# Side-chain swaps in a minibinder against a DUF5615 protein

The target was a bacterial DUF5615 domain-containing protein.

Target sequence: MARLYTDENFPLPVVEFLRTFGHDVLTARDAGNANLRIPDENVLAFALSNERAVLTRNRRDFMRLHRLQADHAGIIVCTEGSDFESLATRIHEAIATAKSLKGKLIRVNRPSA

Starting binder sequence: METEMERQLRQGTAYMRRSVGRFSPRLARSLAEMNLRRLARAERRGEISPELAREIREFLEEVKANA

Backbone model:
């Protein structure tokens, strides 16, 4: 089980799959942070204050933030795509493999097949 | 003693039971089908008790049937 925080643009169907897999996912909408144009560094800080890893498709900016400061509860960056079931499965498997998300950046790519 | 897989399946099923009324029929069916596959894998690997597996399967099949 992982504690995750998603930005407002993250696909809701993926969130629902992850919740049914037993993960604790808080969305920006759930937290009252939607439509506020919160800077990415503040998204990461909010997630850390809630002991949650960030789950995002904004790969470039969150990879940069990780290089600047690795003191966070985890970052999972995903590719774009519409196969939400496959994406949720790959996120779940990456969490299971990692043992701990603390301070890690994990890349979840679309499978070629 | 409950395995990690049993705990995940129990918690995810509890969430789905609380939330199924919010799901579109298509999403409800997809969630049920995926979690039935996860359940079947756990059964083959001996990671879940038969009693809990039967309870979860009954619920997931009902979700599919109503979707």

Every structure and binding outcome described here was computed, not measured in an experiment.

## Phenylalanine 23 to tryptophan

Swapping the binder's phenylalanine 23 to tryptophan made predicted binding stronger. This loop residue had rested against the target's Glu16, and the larger ring also reached target Thr20. That reach may have outweighed contacts lost by binder Leu27, Ser30 and Asn35. The design became the incumbent, the base for further swaps.

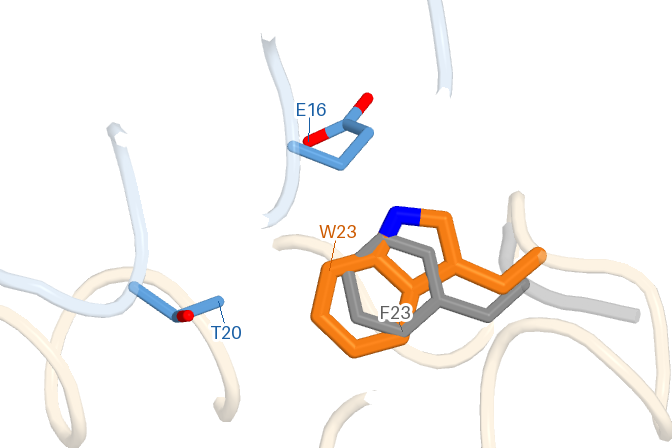
Phenylalanine 23 to tryptophan, with the old side chain gray, the new one orange, and target Glu16 and Thr20 blue. In every panel, a dashed line is a polar contact in that particular model; the description keeps to bonds found in a majority of the models.

## Glutamine 8 to isoleucine

Changing glutamine 8 to isoleucine left the design far less likely to bind, by the model. Gln8, in the binder's first helix, had only grazed the target, yet the variant found no reliable pose. Those faint contacts did not explain the loss, though isoleucine's branch near the backbone may have fitted poorly.

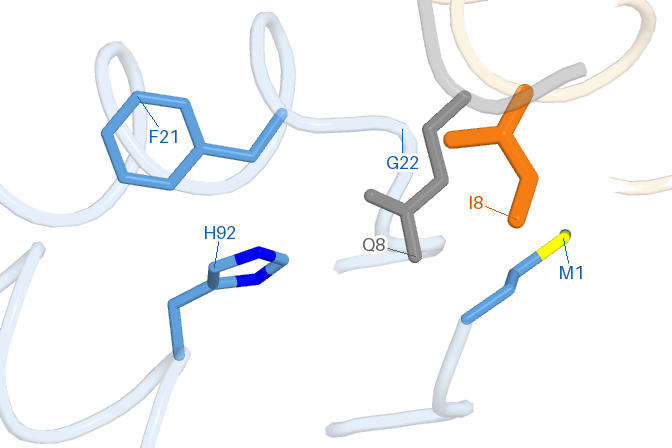
Glutamine 8 to isoleucine, with target Met1, Phe21, Gly22 and His92.

## Asparagine 35 to glutamine

With asparagine 35 to glutamine, the modelled interaction got much stronger. This second-helix residue gave up a hydrogen bond to target Thr20 and now merely brushed it. Binder Leu27 gained contact with target Glu16, while binder Met34 replaced Tyr15 and Trp23 against the target's Thr20. The longer side chain perhaps let the helix settle differently, and this design became the incumbent.

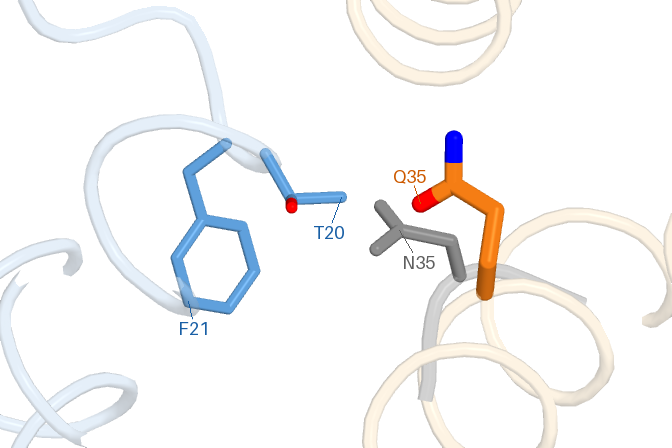
Asparagine 35 to glutamine, with target Thr20 and Phe21.

## Tyrosine 15 to histidine, glutamine 35 to valine, arginine 38 to isoleucine

Together, tyrosine 15 to histidine, glutamine 35 to valine and arginine 38 to isoleucine made predicted binding much weaker. In the binder's first helix, His15 kept the hydrogen bond to target Glu16. In the second, Val35 still skimmed target Thr20, but Ile38 largely lost arginine's packing against target Phe21. No single swap could be blamed.

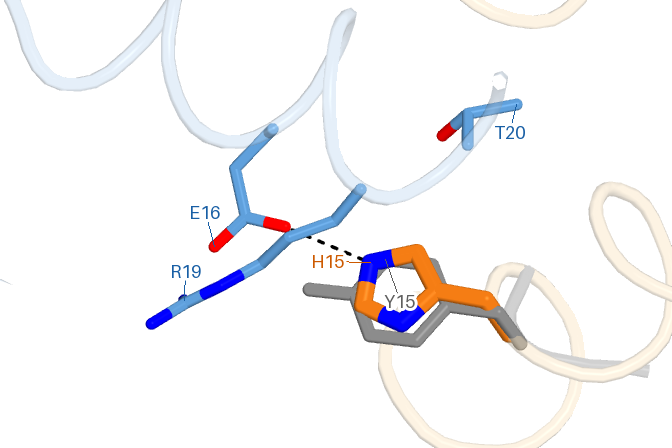
Tyrosine 15 to histidine, with target Glu16, Arg19 and Thr20.

## Methionine 34 to tyrosine

Swapping methionine 34 to tyrosine sharply weakened the modelled interaction. From the second helix, methionine had lain against target Phe17, Thr20, Phe21 and Glu85. Tyrosine gained a hydrogen bond to target Thr89 but lost Thr20, suggesting that a bulky, rigid ring suited this patch poorly.

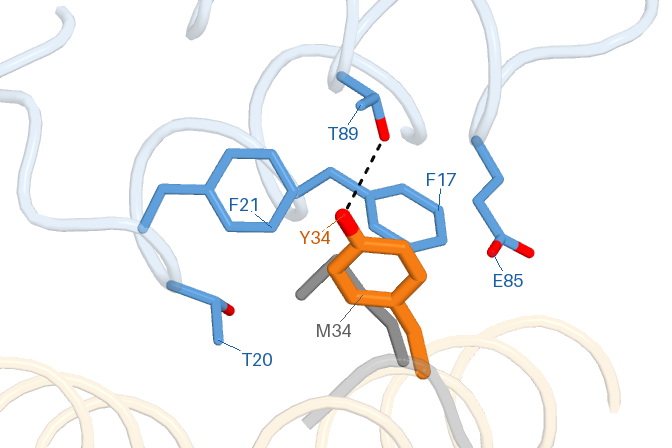
Methionine 34 to tyrosine, with target Phe17, Thr20, Phe21, Glu85 and Thr89.

## Glutamine 35 to alanine

Trimming glutamine 35 to alanine made predicted binding much weaker. Both residues only brushed target Thr20, although binder Leu27 lost contact with target Pro13. Local contacts explained little, so glutamine may have mattered through the seating of the whole helix.

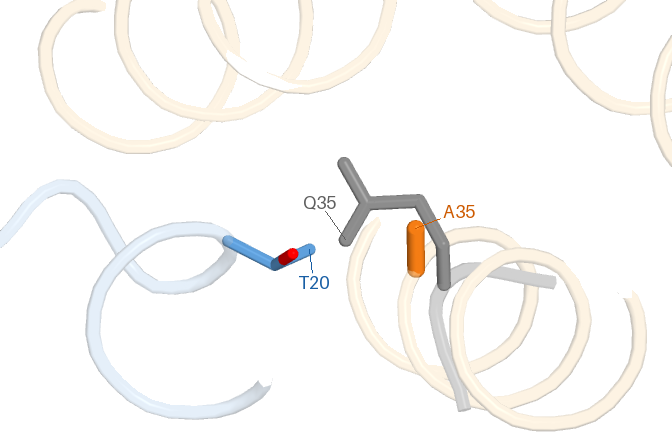
Glutamine 35 to alanine, with target Thr20.

## Tyrosine 15 to asparagine, arginine 22 to glutamate, leucine 31 to methionine

A design combining tyrosine 15 to asparagine, arginine 22 to glutamate and leucine 31 to methionine was far less likely to bind, by the model, and had no dependable pose. The original residues had all met target Glu16, through a hydrogen bond, a salt bridge and packing, respectively. Putting a negative charge near that glutamate may have contributed.

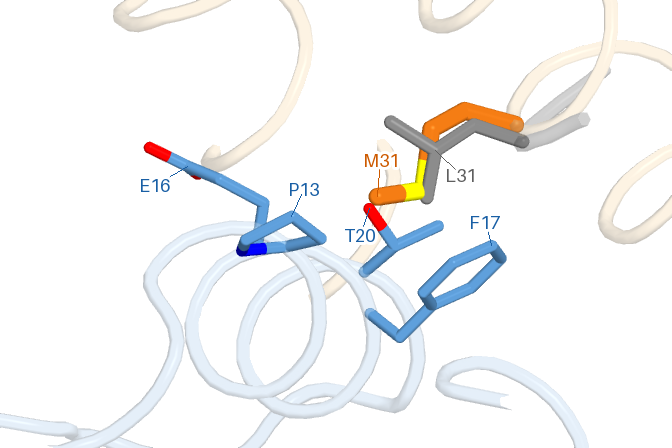
Leucine 31 to methionine, with target Pro13, Glu16, Phe17 and Thr20.

## Leucine 27 to phenylalanine, leucine 31 to tyrosine, methionine 34 to arginine

After leucine 27 to phenylalanine, leucine 31 to tyrosine and methionine 34 to arginine, predicted binding was much weaker. This nonpolar face of the second helix had covered target residues including Pro13, Phe17 and Phe21. The variant could not be placed reliably, perhaps because two rings and a charge disrupted a close fit.

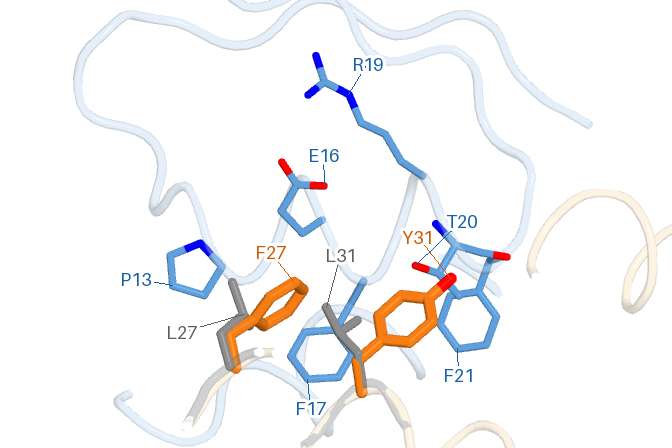
Leucine 27 to phenylalanine and leucine 31 to tyrosine, overlaid on the earlier pose, with target Pro13, Glu16, Phe17 and Thr20.

## Arginine 22 to methionine, leucine 27 to isoleucine, leucine 31 to glutamine

Combining arginine 22 to methionine, leucine 27 to isoleucine and leucine 31 to glutamine greatly weakened the modelled interaction and left the pose uncertain. The swaps removed the charge paired with target Glu16, reshaped the side chain on target Pro13 and made the one on target Phe17 polar. Any of these could have hurt.

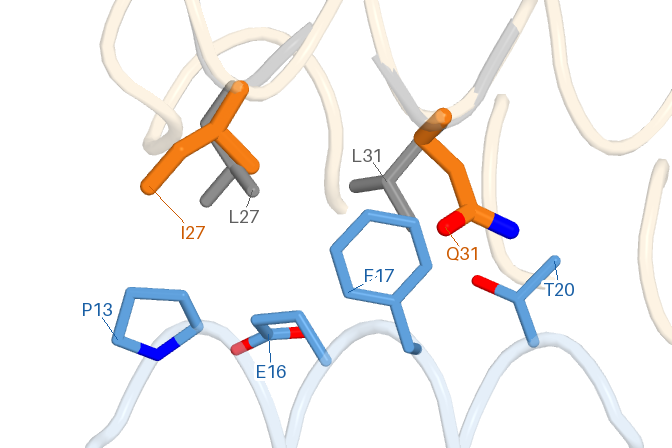
Leucine 31 to glutamine and leucine 27 to isoleucine, overlaid on the earlier pose, with target Pro13, Glu16, Phe17 and Thr20.

## Tryptophan 23 to lysine

Changing tryptophan 23 to lysine made predicted binding far weaker. In the incumbent, tryptophan both leaned on target Glu16 and hydrogen-bonded to it. Lysine instead formed a salt bridge with target Glu85 in a different pose, suggesting that the ring had helped orient the binder.

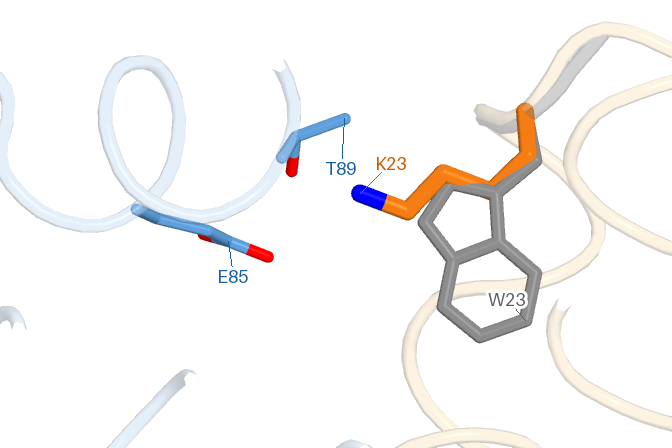
Tryptophan 23 to lysine, with the old binder overlaid on the new pose, beside target Glu85 and Thr89.

## Glutamine 8 to tryptophan, tyrosine 15 to glutamate, methionine 34 to valine

With glutamine 8 to tryptophan, tyrosine 15 to glutamate and methionine 34 to valine, the model judged binding far less likely and offered no trustworthy pose. Binder Gln8 had lacked a stable contact, but Tyr15 had bonded to target Glu16, and binder Met34 had covered target Phe17 and Phe21. Repulsion between the glutamates was one possible cause.

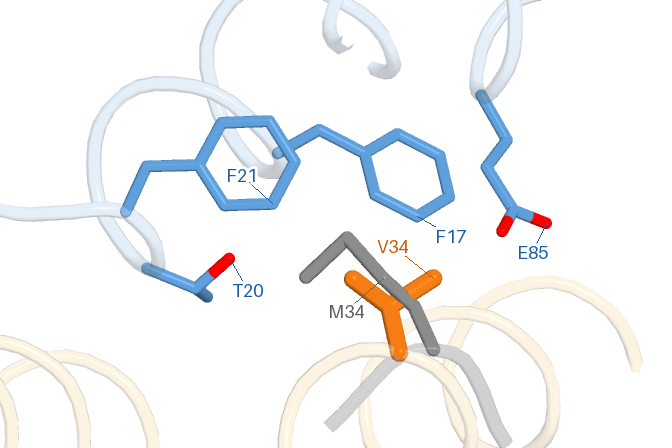
Methionine 34 to valine, with target Phe17, Thr20, Phe21 and Glu85.

## Arginine 38 to glutamate

The swap of arginine 38 to glutamate made the modelled interaction much weaker, with no convincing pose. Arginine had lain against target Phe21. A shorter, negatively charged side chain was probably a poor partner for that aromatic ring.

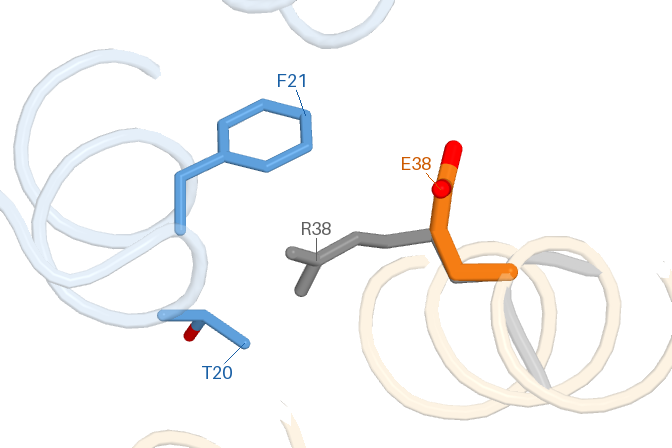
Arginine 38 to glutamate, overlaid on the earlier pose, with target Thr20 and Phe21.

## Glutamine 11 to arginine, leucine 27 to methionine, methionine 34 to valine

Together, glutamine 11 to arginine, leucine 27 to methionine and methionine 34 to valine made predicted binding stronger. In the binder's first helix, Gln11 had made no lasting contact, whereas Arg11 reached target Met1 and hydrogen-bonded to the backbone of target Gly22. Binder Met27 kept target Pro13 but lost Glu16, and binder Val34 kept target Phe17, Phe21 and Glu85 but lost Thr20.

Binder Glu4 and Gln35 also gained hydrogen bonds to the target backbone, at Met1 and Thr20 respectively. The new bonds may explain the gain, though no swap was tested alone. All three passed into the new incumbent.

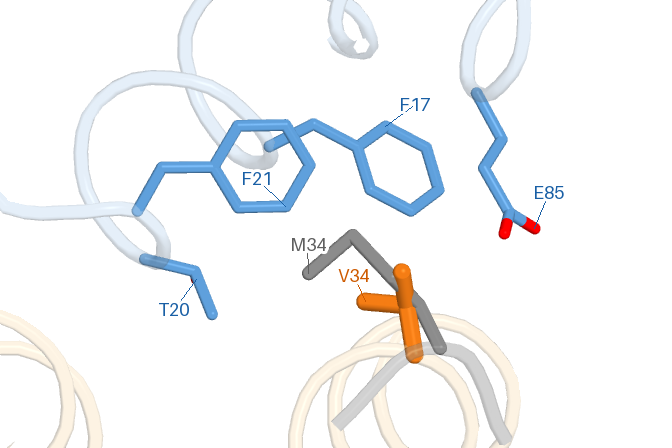
Methionine 34 to valine, with target Phe17, Thr20, Phe21 and Glu85.

## Glutamate 4 to glutamine, tyrosine 15 to alanine, methionine 16 to glycine

Swapping glutamate 4 to glutamine, tyrosine 15 to alanine and methionine 16 to glycine left predicted binding far weaker and the pose unresolved. These first-helix residues had engaged target Met1, Glu16, Arg19 and Thr20. Alanine and glycine offered little to pack with, and glycine may also have loosened the helix.

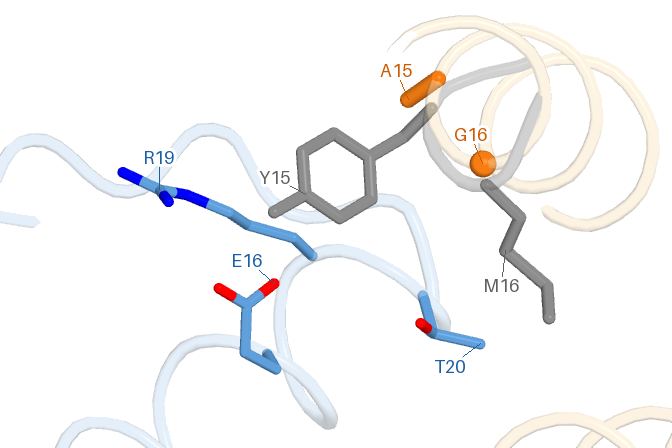
Tyrosine 15 to alanine and methionine 16 to glycine, overlaid on the earlier pose, with target Glu16, Arg19 and Thr20.

## Tyrosine 15 to asparagine, valine 34 to asparagine, arginine 37 to phenylalanine

The design with tyrosine 15 to asparagine, valine 34 to asparagine and arginine 37 to phenylalanine was much less likely to bind, by the model. No reliable pose emerged. Plausible causes included losing the ring against target Arg19, placing a polar group by target Phe17 and Phe21, and removing the second helix's salt bridge to target Glu85.

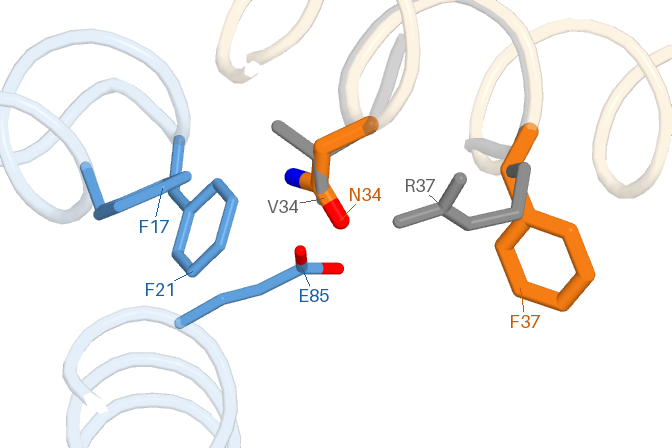
Valine 34 to asparagine and arginine 37 to phenylalanine, overlaid on the earlier pose, with target Phe17, Phe21 and Glu85.

## Tyrosine 15 to phenylalanine

Changing tyrosine 15 to phenylalanine greatly weakened the modelled interaction, leaving the binder's placement uncertain. The swap removed only a hydroxyl group, which pointed to tyrosine's hydrogen bond with target Glu16 as an important anchor.

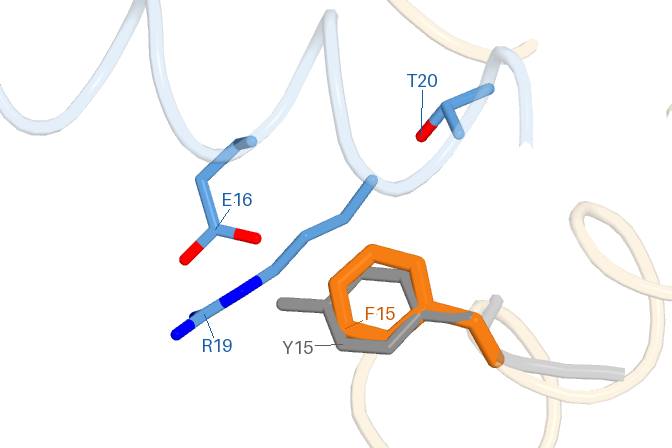
Tyrosine 15 to phenylalanine, overlaid on the earlier pose, with target Glu16, Arg19 and Thr20.

## Arginine 38 to methionine

With arginine 38 to methionine, predicted binding was weaker. Methionine still rested on target Phe21 but could not make arginine's hydrogen bond to its backbone, and binder Glu4 lost its bond to target Met1. Packing apparently did only part of arginine's job.

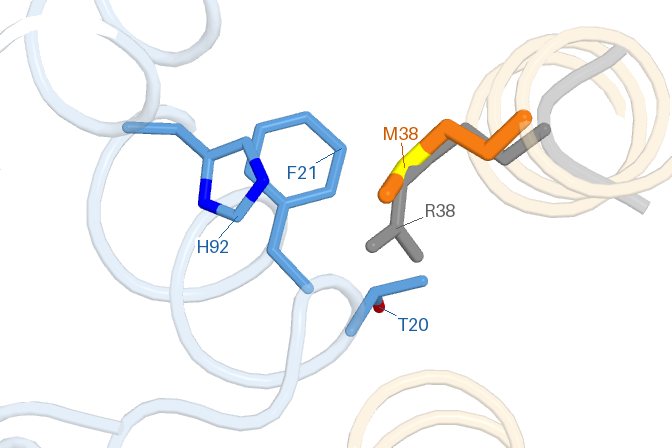
Arginine 38 to methionine, with target Thr20, Phe21 and His92.

## Glutamine 8 to leucine, arginine 18 to glutamate, glutamate 55 to threonine

Combining glutamine 8 to leucine, arginine 18 to glutamate and glutamate 55 to threonine left predicted binding about the same. Binder Leu8 settled against target Met1 and Gly22, which glutamine had only grazed. Positions 18 and 55, in the binder's first and third helices, made no stable target contact before or after. The extra packing brought no net gain, and the incumbent stayed.

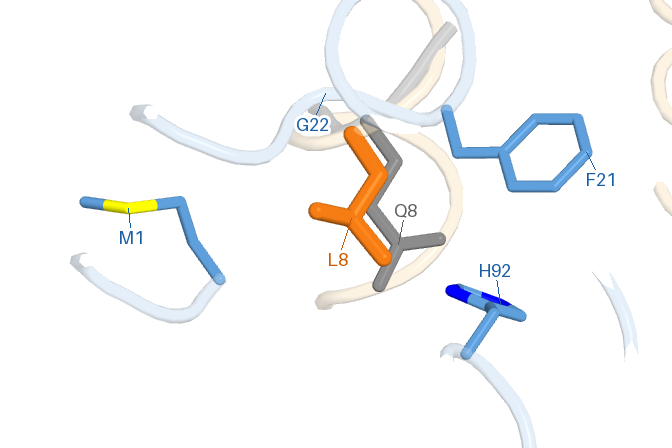
Glutamine 8 to leucine, with target Met1, Phe21, Gly22 and His92.

## What this target wants from a binder

The best design carried glutamine 11 to arginine, phenylalanine 23 to tryptophan, leucine 27 to methionine, methionine 34 to valine and asparagine 35 to glutamine. Its predicted binding was much stronger than the starting binder's, and its interface was modelled with confidence.

Best design sequence: METEMERQLRRGTAYMRRSVGRWSPRMARSLAEVQLRRLARAERRGEISPELAREIREFLEEVKANA

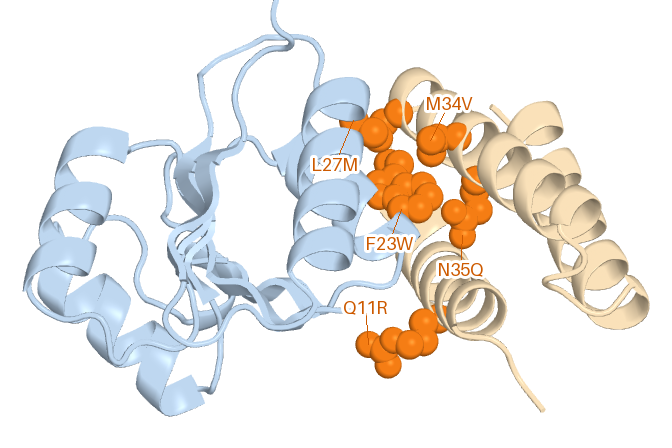
The whole final complex, with the target pale blue, the binder pale orange and side chains changed from the start as orange spheres.

The predictions favored surrounding target Glu16 with binder Tyr15, Arg22 and Trp23, which supplied hydrogen bonds, a positive charge and ring packing. They also favored nonpolar, nonaromatic side chains at binder positions 16, 27, 31 and 34, covering target Pro13, Phe17, Thr20 and Phe21. Around that patch, binder Glu4, Arg11, Gln35 and Arg38 hydrogen-bonded to the target's backbone, and binder Arg37 paired with target Glu85.

Single swaps gave the clearest predicted warnings. They argued against removing the binder's hydroxyl at 15, shortening its glutamine at 35, or using isoleucine at 8, lysine at 23, tyrosine at 34, and methionine or especially glutamate at 38. Polar or charged residues at 31 and 34 also looked unfavorable, though that evidence came only from combined swaps.